Researcher: The target is the chaperone NapD, from Pseudomonadota: MSRYNVCGVLVHARGEKAAGVAELLREMPGTEVHSVTDDGRLVVTVEDTEEQLAIDTISKLADVAGVISTSLVYHEFDDGESGENDESTGAVTAH

The starting nanobody is: QVQLQESGGGLVQAGGSLRLSCAASGNIFNFFATGWYRQAPGKEREFVAGINFDGRTKYADSVKGRFTISRDNAKNTVYLQMNSLKPEDTAVYYCAVSRRGRIDSEEDVAYWGQGTQVTVSS

Here is the predicted structure of the unmutated complex.
């Protein structure tokens, strides 16, 4: 059964390095940069690819030169099972 | 590739306590569900306890009230506090991380630790 996994990640970088960080992140498997601010916040999505799971990609985000911190914005996946939906699970924005 | 390392297993008398630890090679516990499975000799591996990225926990019925899962995200470490241990808790305990938002199904496990033996004598 095919399963699709996407994670939204907030990456905080030094402001002067943010453009360079964005270039490095775009080269990582399954990684897209959706916005970059002047103060160094990058909104990123990471998903599974044939070559690398999102968990492995995410584990390396903090090692990218210029990254100060990473935090989860949201976690979404697609499966064919009925499951319990719970309002207590939510995205958290962190600085 | 993410690596998991368990510690804290050993031999303990019935009624005693142990604390297992699982350290990850990267900052992943804020993003993915993690937990513990166990396998006793001659039995299938079974779910013991899990903790989701948002901190919600789940336990197998056989351990509720005795075991507590927790985590320290700053140390990339998940813990299993095991109290009131019984001989039937004897097993190899495995740390696991899910590539998804649930850990209570083995098919979702991305990586396993090598396992740590827990032996509870009567």

How does it sit?

Modeller: Numbering each chain sequentially, binder Phe31 and Phe32 in CDR1 cover a largely hydrophobic patch including target Val9, Ile55, Ile58 and Leu72. CDR2 meets target Leu72 and His75, while CDR3 reaches from Arg3 to Asp56. All structures and binding verdicts here are computed, not measured. Each candidate is compared with the parent sequence, the best so far.

Researcher: G101F and Y111D change CDR3, where Gly101 grazes target His75 and Phe77, and Tyr111 hydrogen-bonds to target Asp56. How does the predicted interaction change?

Modeller: It is diminished, with no reliable pose. Asp111 may repel target Asp56.

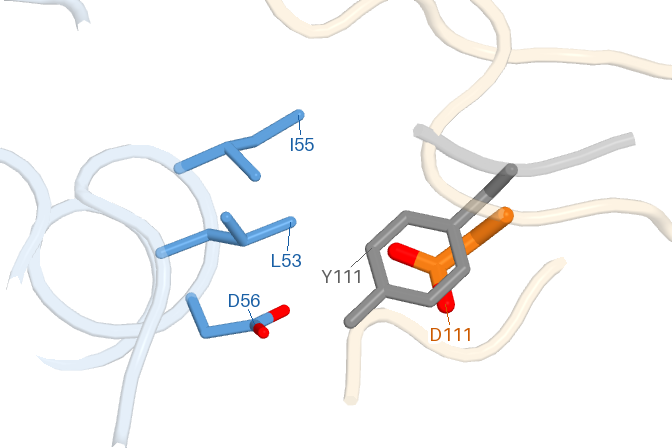
Y111D near target Leu53, Ile55 and Asp56, with the old side chain gray, the new orange and the target blue. The close-ups each come from a single predicted structure, whose polar contacts are dashed; the text counts only contacts that most of the models share.

Researcher: D54L in CDR2 and I103V in CDR3 replace residues without steady contacts. Is predicted binding up, down or flat?

Modeller: Down. The placement becomes uncertain, which the contacts don't explain.

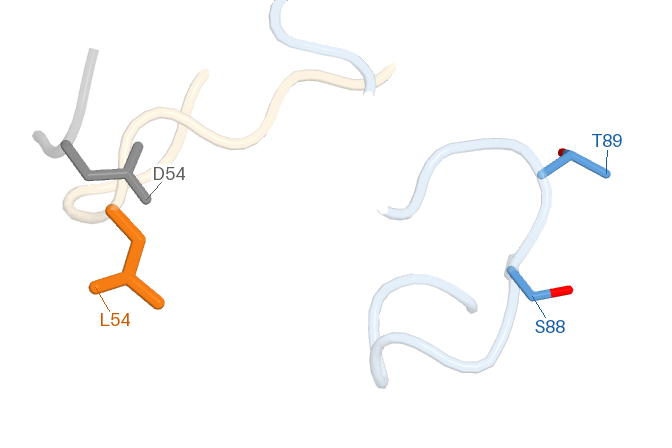
D54L with target Ser88 and Thr89.

Researcher: Phe32 rests on target Cys7, Ile55, Ile58 and His75, and Tyr111 bonds to Asp56. Do F32M and Y111K make a weaker predicted binder?

Modeller: Yes, weaker, with no convincing pose. Both replacements remove rings that probably supply packing.

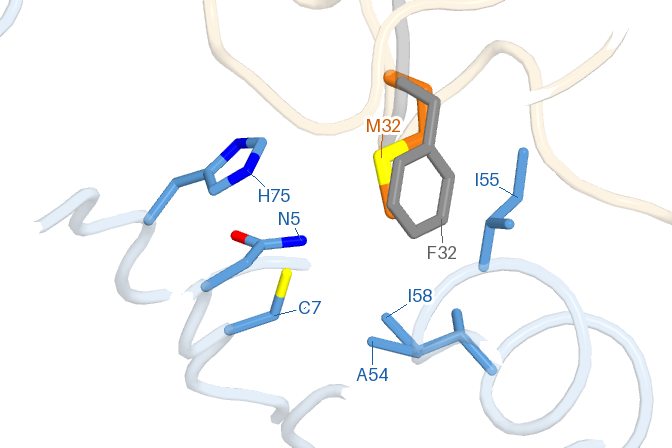
F32M with target Cys7, Ile55, Ile58 and His75.

Researcher: Asn30 in CDR1 brushes target Leu72, and Arg56 in CDR2 brushes target Asp86. Does predicted binding rise after N30Y and R56Q?

Modeller: No, it falls, and the pose is unresolved. Such faint contacts offer little explanation.

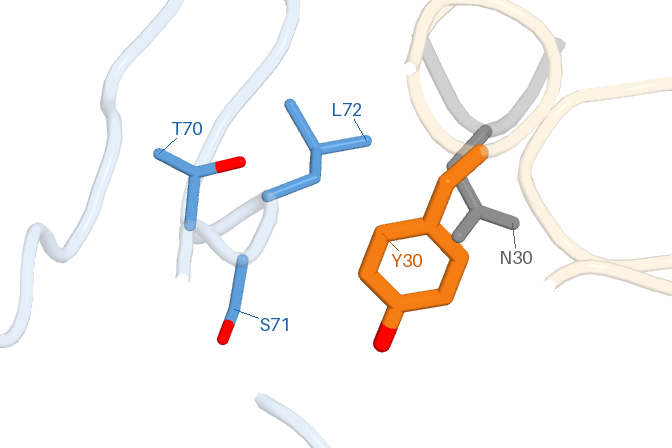
N30Y with target Thr70, Ser71 and Leu72.

Researcher: Phe31 lies against target Val9, Ile58 and Thr70 through Leu72, while Gly101 skims His75 and Phe77. What are F31P and G101S predicted to do?

Modeller: They diminish the interaction, leaving no dependable pose. Proline probably cannot fill the ring's space and may distort CDR1.

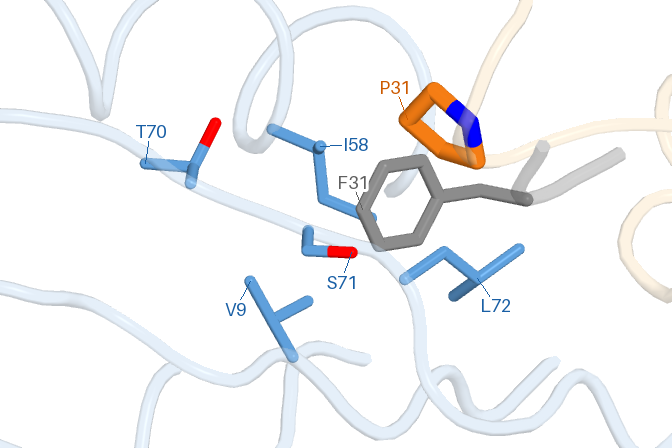
F31P with target Val9, Ile58 and Leu72.

Researcher: Asp54 has no regular partner, and Arg99 in CDR3 makes a backbone hydrogen bond to target Asn5. With D54K and R99T, is the prediction up, down or flat?

Modeller: Down, without a settled pose. Branched threonine might disturb the loop's backbone, but either replacement could be responsible.

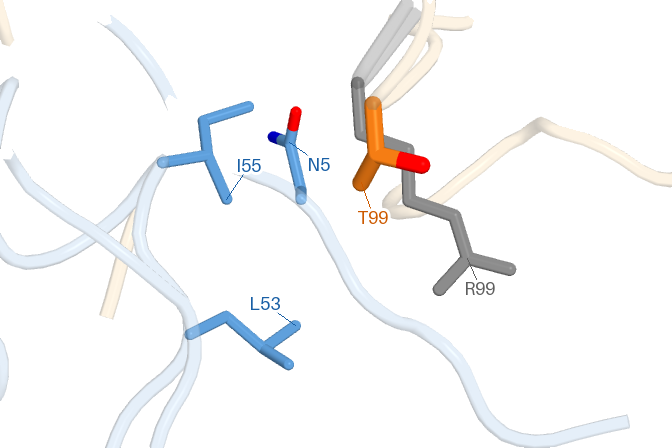
R99T with target Asn5, Leu53 and Ile55.

Researcher: Arg100 presses against target Arg3, a like charge, and Ile103 lacks stable contacts. Do R100Y and I103V weaken predicted binding?

Modeller: Not weaker, just about equivalent, so the parent sequence stays. Tyr100 meets target Arg3, Asn5 and Phe77, and Val103 remains unengaged. Removing the like charge brings no evident net gain.

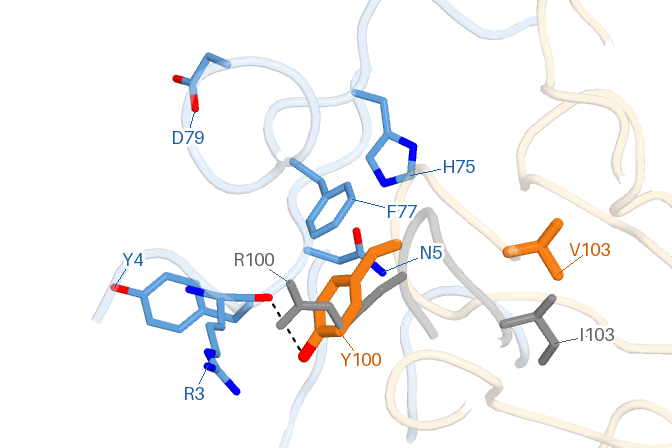
R100Y and I103V with target Arg3, Asn5 and Phe77.

Researcher: Phe32 sits on the hydrophobic patch, and Arg102 in CDR3 grazes target Glu81. Does modelled binding rise with F32Y and R102Y?

Modeller: No, it falls, with no trustworthy placement. A hydroxyl at position 32 may be awkward to bury.

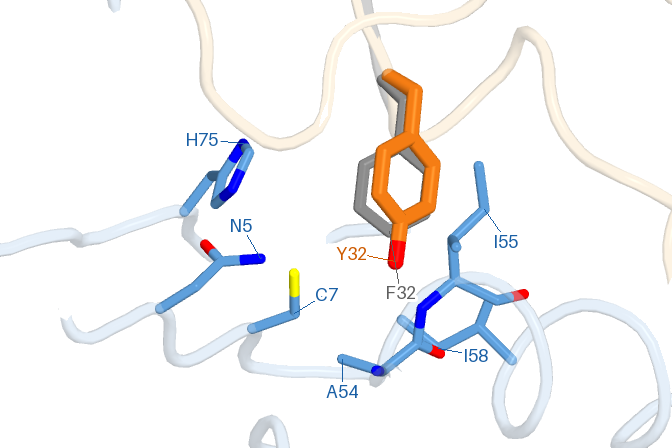
F32Y overlaid on the parent's pose, with target Cys7, Ile55 and Ile58.

Researcher: Asn30 only brushes target Leu72, and Lys58 in CDR2 has no steady contact. How do N30K and K58N alter the predicted interaction?

Modeller: It is enhanced, and both enter the parent sequence. The pose shifts, and Lys30 hydrogen-bonds to target Thr70, including its backbone. Lysine's reach plausibly helps, since binder Asn58 finds no partner, though neither replacement is isolated.

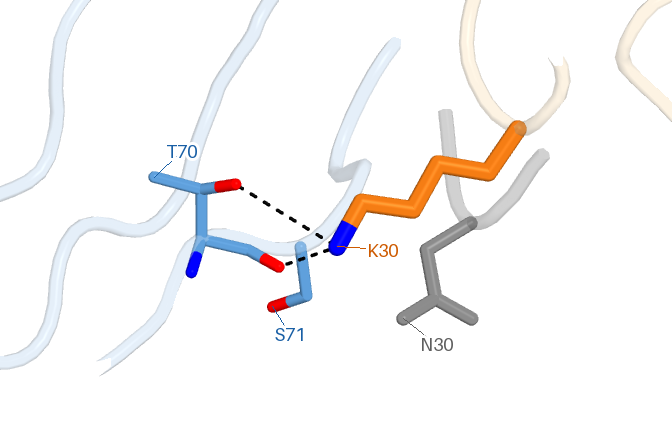
N30K with target Thr70 and Ser71.

Researcher: Phe32 now contacts target Ile55 and Ile58, while Gly101 has no consistent contact. Do F32M and G101Y send predicted binding up, down or flat?

Modeller: Sharply down, with no clear pose. Flexible methionine may fit less snugly than the ring, or tyrosine may strain a turn that needs glycine.

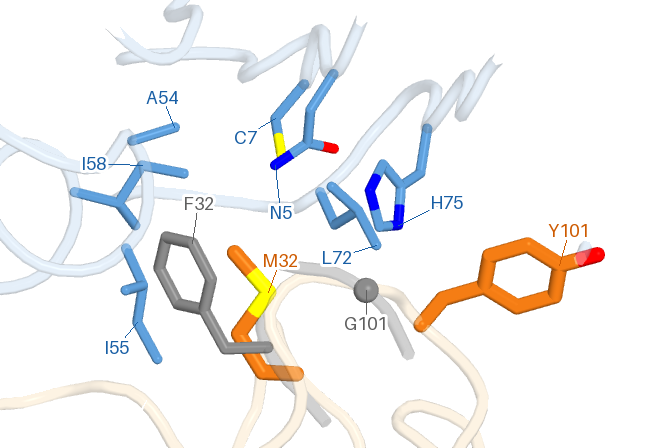
F32M and G101Y with target Ile55, Ile58 and His75.

Researcher: Lys30 bonds to target Thr70, and Arg99 to Asn5. Is a candidate with K30N and R99S expected to be weaker?

Modeller: Yes, weaker. The pose moves, and Asn30 merely grazes target Leu72. Ser99 keeps the backbone bond, so the lost Thr70 bonds are the likelier cause.

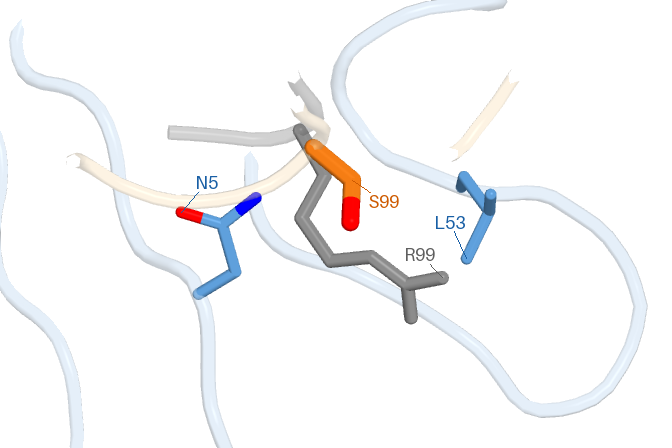
R99S with target Asn5 and Leu53, the old binder overlaid on the new pose.

Researcher: Gly26 in CDR1 lightly touches target Ser59, as Ala110 in CDR3 does Leu53 and Ile55. Does predicted binding rise after G26N and A110W?

Modeller: No, it falls steeply, and no firm pose emerges. Tryptophan may be too bulky beside the target's helix.

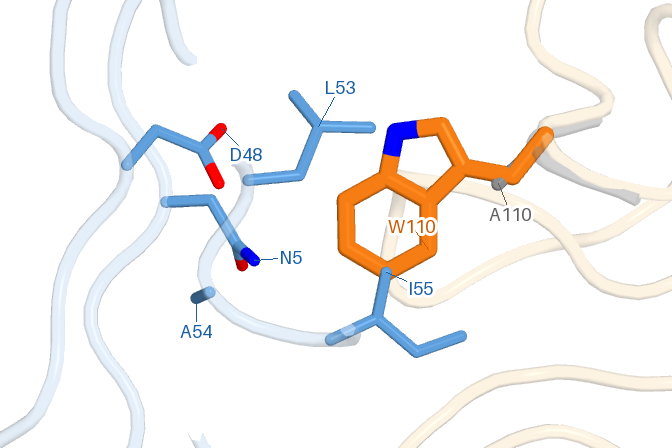
A110W overlaid on the parent's pose, with target Leu53 and Ile55.

Researcher: Phe32 covers target Ile55 and Ile58, and Phe53 in CDR2 leans on target Leu72. What is the predicted effect of F32L and F53Y?

Modeller: The interaction is greatly diminished and the placement uncertain. Leucine is still hydrophobic, so shape may matter at position 32, although Tyr53 could also be responsible.

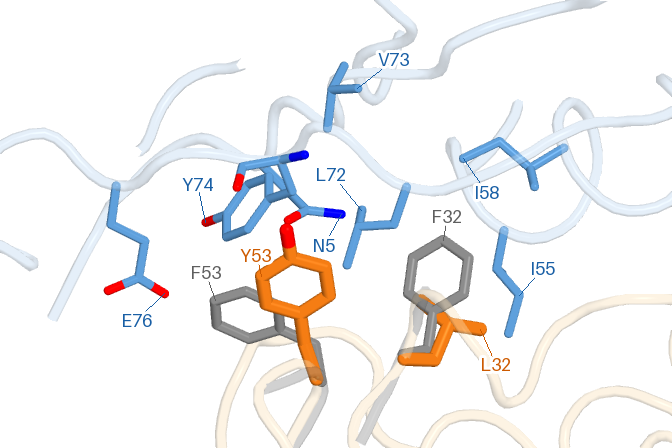
F32L and F53Y overlaid on the parent's pose, with target Ile55, Ile58 and Leu72.

Researcher: Arg100 now skims target Asn5, and Arg102 has no lasting contact. With R100Y and R102Y, is modelled binding up, down or flat?

Modeller: Up, and both join the parent sequence. In a shifted pose, both tyrosines contact target Phe77, Tyr100 also meets Asn5 and Asp79, and Phe31 regains a backbone bond to His75. Aromatic packing probably helps, though neither tyrosine improved its earlier candidate.

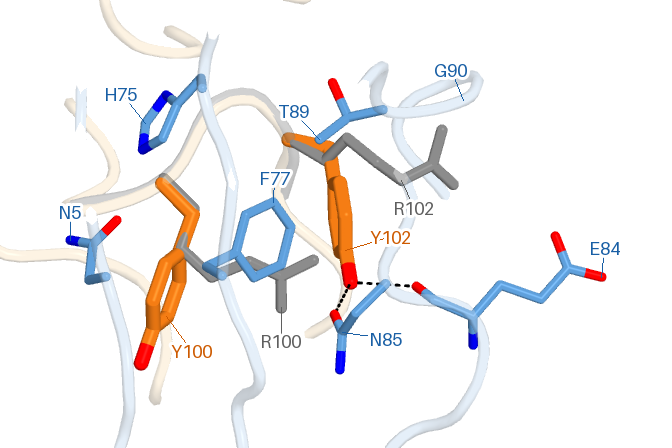
R100Y and R102Y with target Asn5, His75 and Phe77, the old binder overlaid on the new pose.

Researcher: Binder Phe53 rests on target Leu72, while Asp54 remains unengaged. Do F53V and D54A give a weaker predicted binder?

Modeller: Not weaker; much stronger, in fact, and both are kept. The pose shifts: Val53 meets target His75, and binder Asn52, Val53 and Ala54 gather on target Phe77. Tyr100 trades Phe77 for Arg3, and Phe31 takes over Cys7 from Phe32. Smaller, uncharged side chains likely let CDR2 settle closer.

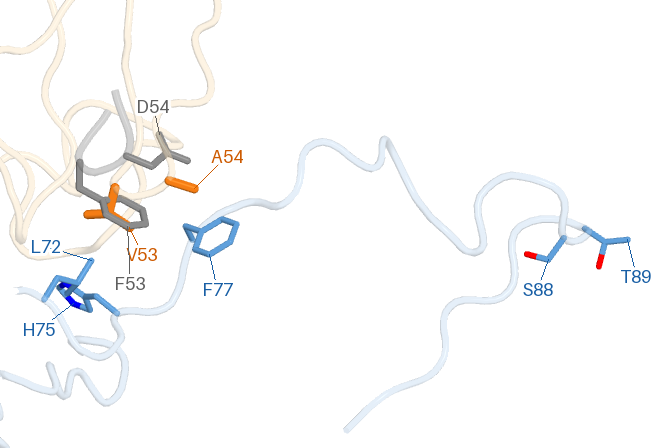
F53V and D54A with target Leu72, His75 and Phe77.

Researcher: Phe31 spans the hydrophobic patch, and Tyr100 contacts target Asn5 and bonds to Arg3's backbone. Does predicted binding rise with F31T and Y100H?

Modeller: No, it drops heavily, with no reliable pose. Both side chains shrink, and threonine probably leaves much of the patch uncovered.

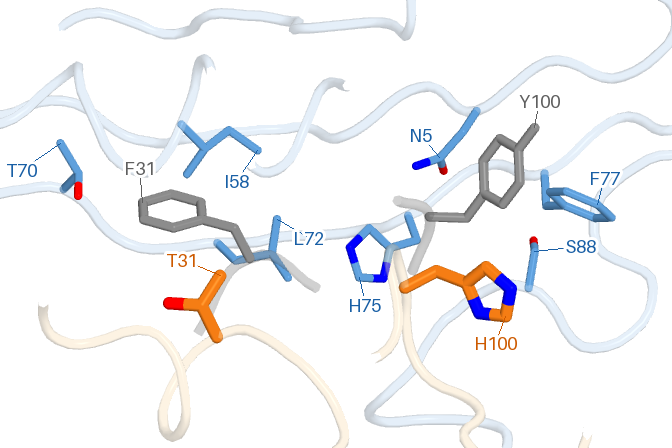
F31T and Y100H with target Asn5, Ile58, Thr70 and Leu72.

Researcher: Asn52 touches target Phe77 and bonds to Asp78's backbone, while Val53 contacts His75 and Phe77. How do N52D and V53I alter the modelled interaction?

Modeller: It is greatly diminished. Asp52 disengages, and Ile53 meets target Leu72 and His75. Binder Ala54 loses Phe77, and Gly101 loses a backbone bond to target Glu76. Aspartate lacks asparagine's side-chain donor and may be repelled by this acidic loop, though isoleucine's bulk could contribute.

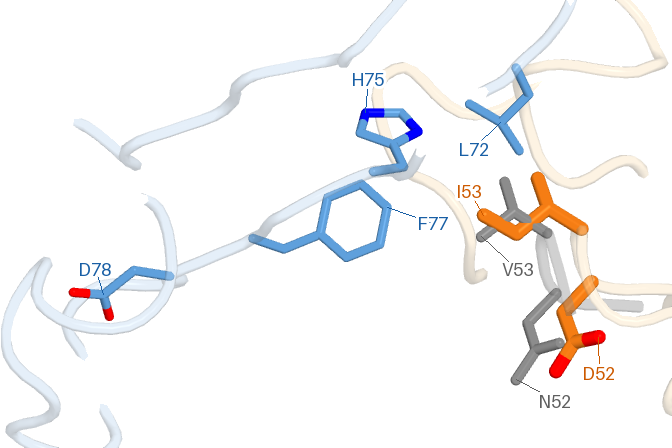
N52D and V53I with target Leu72, His75, Phe77 and Asp78.

Researcher: Phe32 contacts target Ile55, Ile58 and His75, and Val53 sits against His75 and Phe77. For F32R and V53Y, is the prediction up, down or flat?

Modeller: Far down, without a credible pose. Arginine would put charge on a hydrophobic surface, and tyrosine may crowd CDR2.

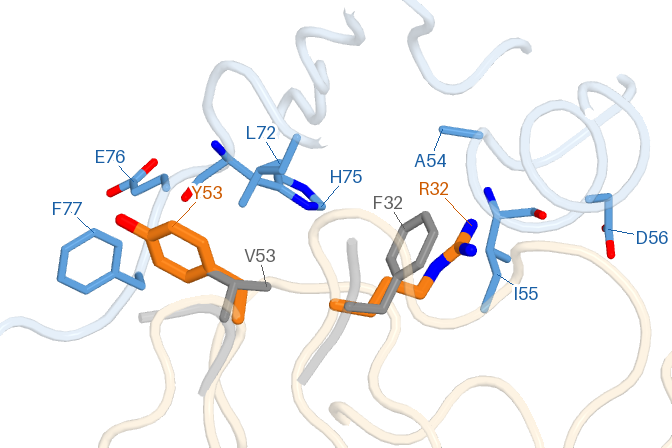
F32R and V53Y overlaid on the parent's pose, with target Ile55, His75 and Phe77.

Researcher: Which design comes out best, and what does this target want?

Modeller: The best carries N30K, F53V, D54A, K58N, R100Y and R102Y. It is predicted to bind far better than the start, with a confidently modelled interface: QVQLQESGGGLVQAGGSLRLSCAASGNIFKFFATGWYRQAPGKEREFVAGINVAGRTNYADSVKGRFTISRDNAKNTVYLQMNSLKPEDTAVYYCAVSRYGYIDSEEDVAYWGQGTQVTVSS

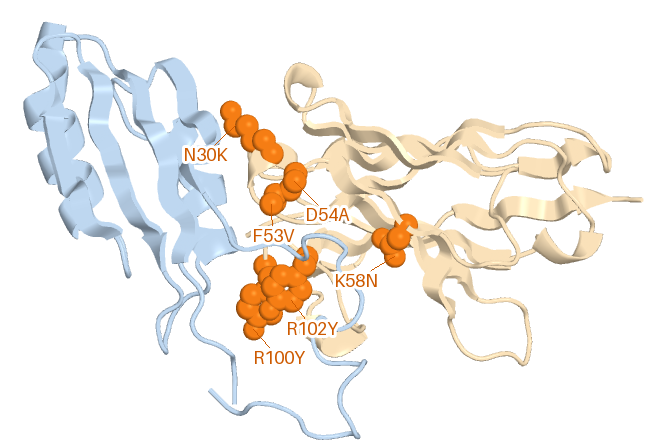
The final complex, with the target pale blue, the binder pale orange and changed side chains as orange spheres.

Modeller: The predictions favor phenylalanines at binder positions 31 and 32 over the hydrophobic patch, Lys30 reaching target Thr70, and Tyr111 against target Ile55 and Asp56. Around target Phe77, they favor a neutral hydrogen-bond donor at binder position 52 and small hydrophobic residues at 53 and 54. In CDR3, they favor tyrosines at 100 and 102 beside target Arg3, which also forms a salt bridge with binder Asp108, and Gly101 bonding to target Glu76's backbone.

They discourage losing the CDR1 rings, adding bulk at binder positions 53, 101 or 110, and placing aspartate at 52 or 111 near the target's acidic residues. Because every replacement comes paired with another, these individual preferences remain inferences.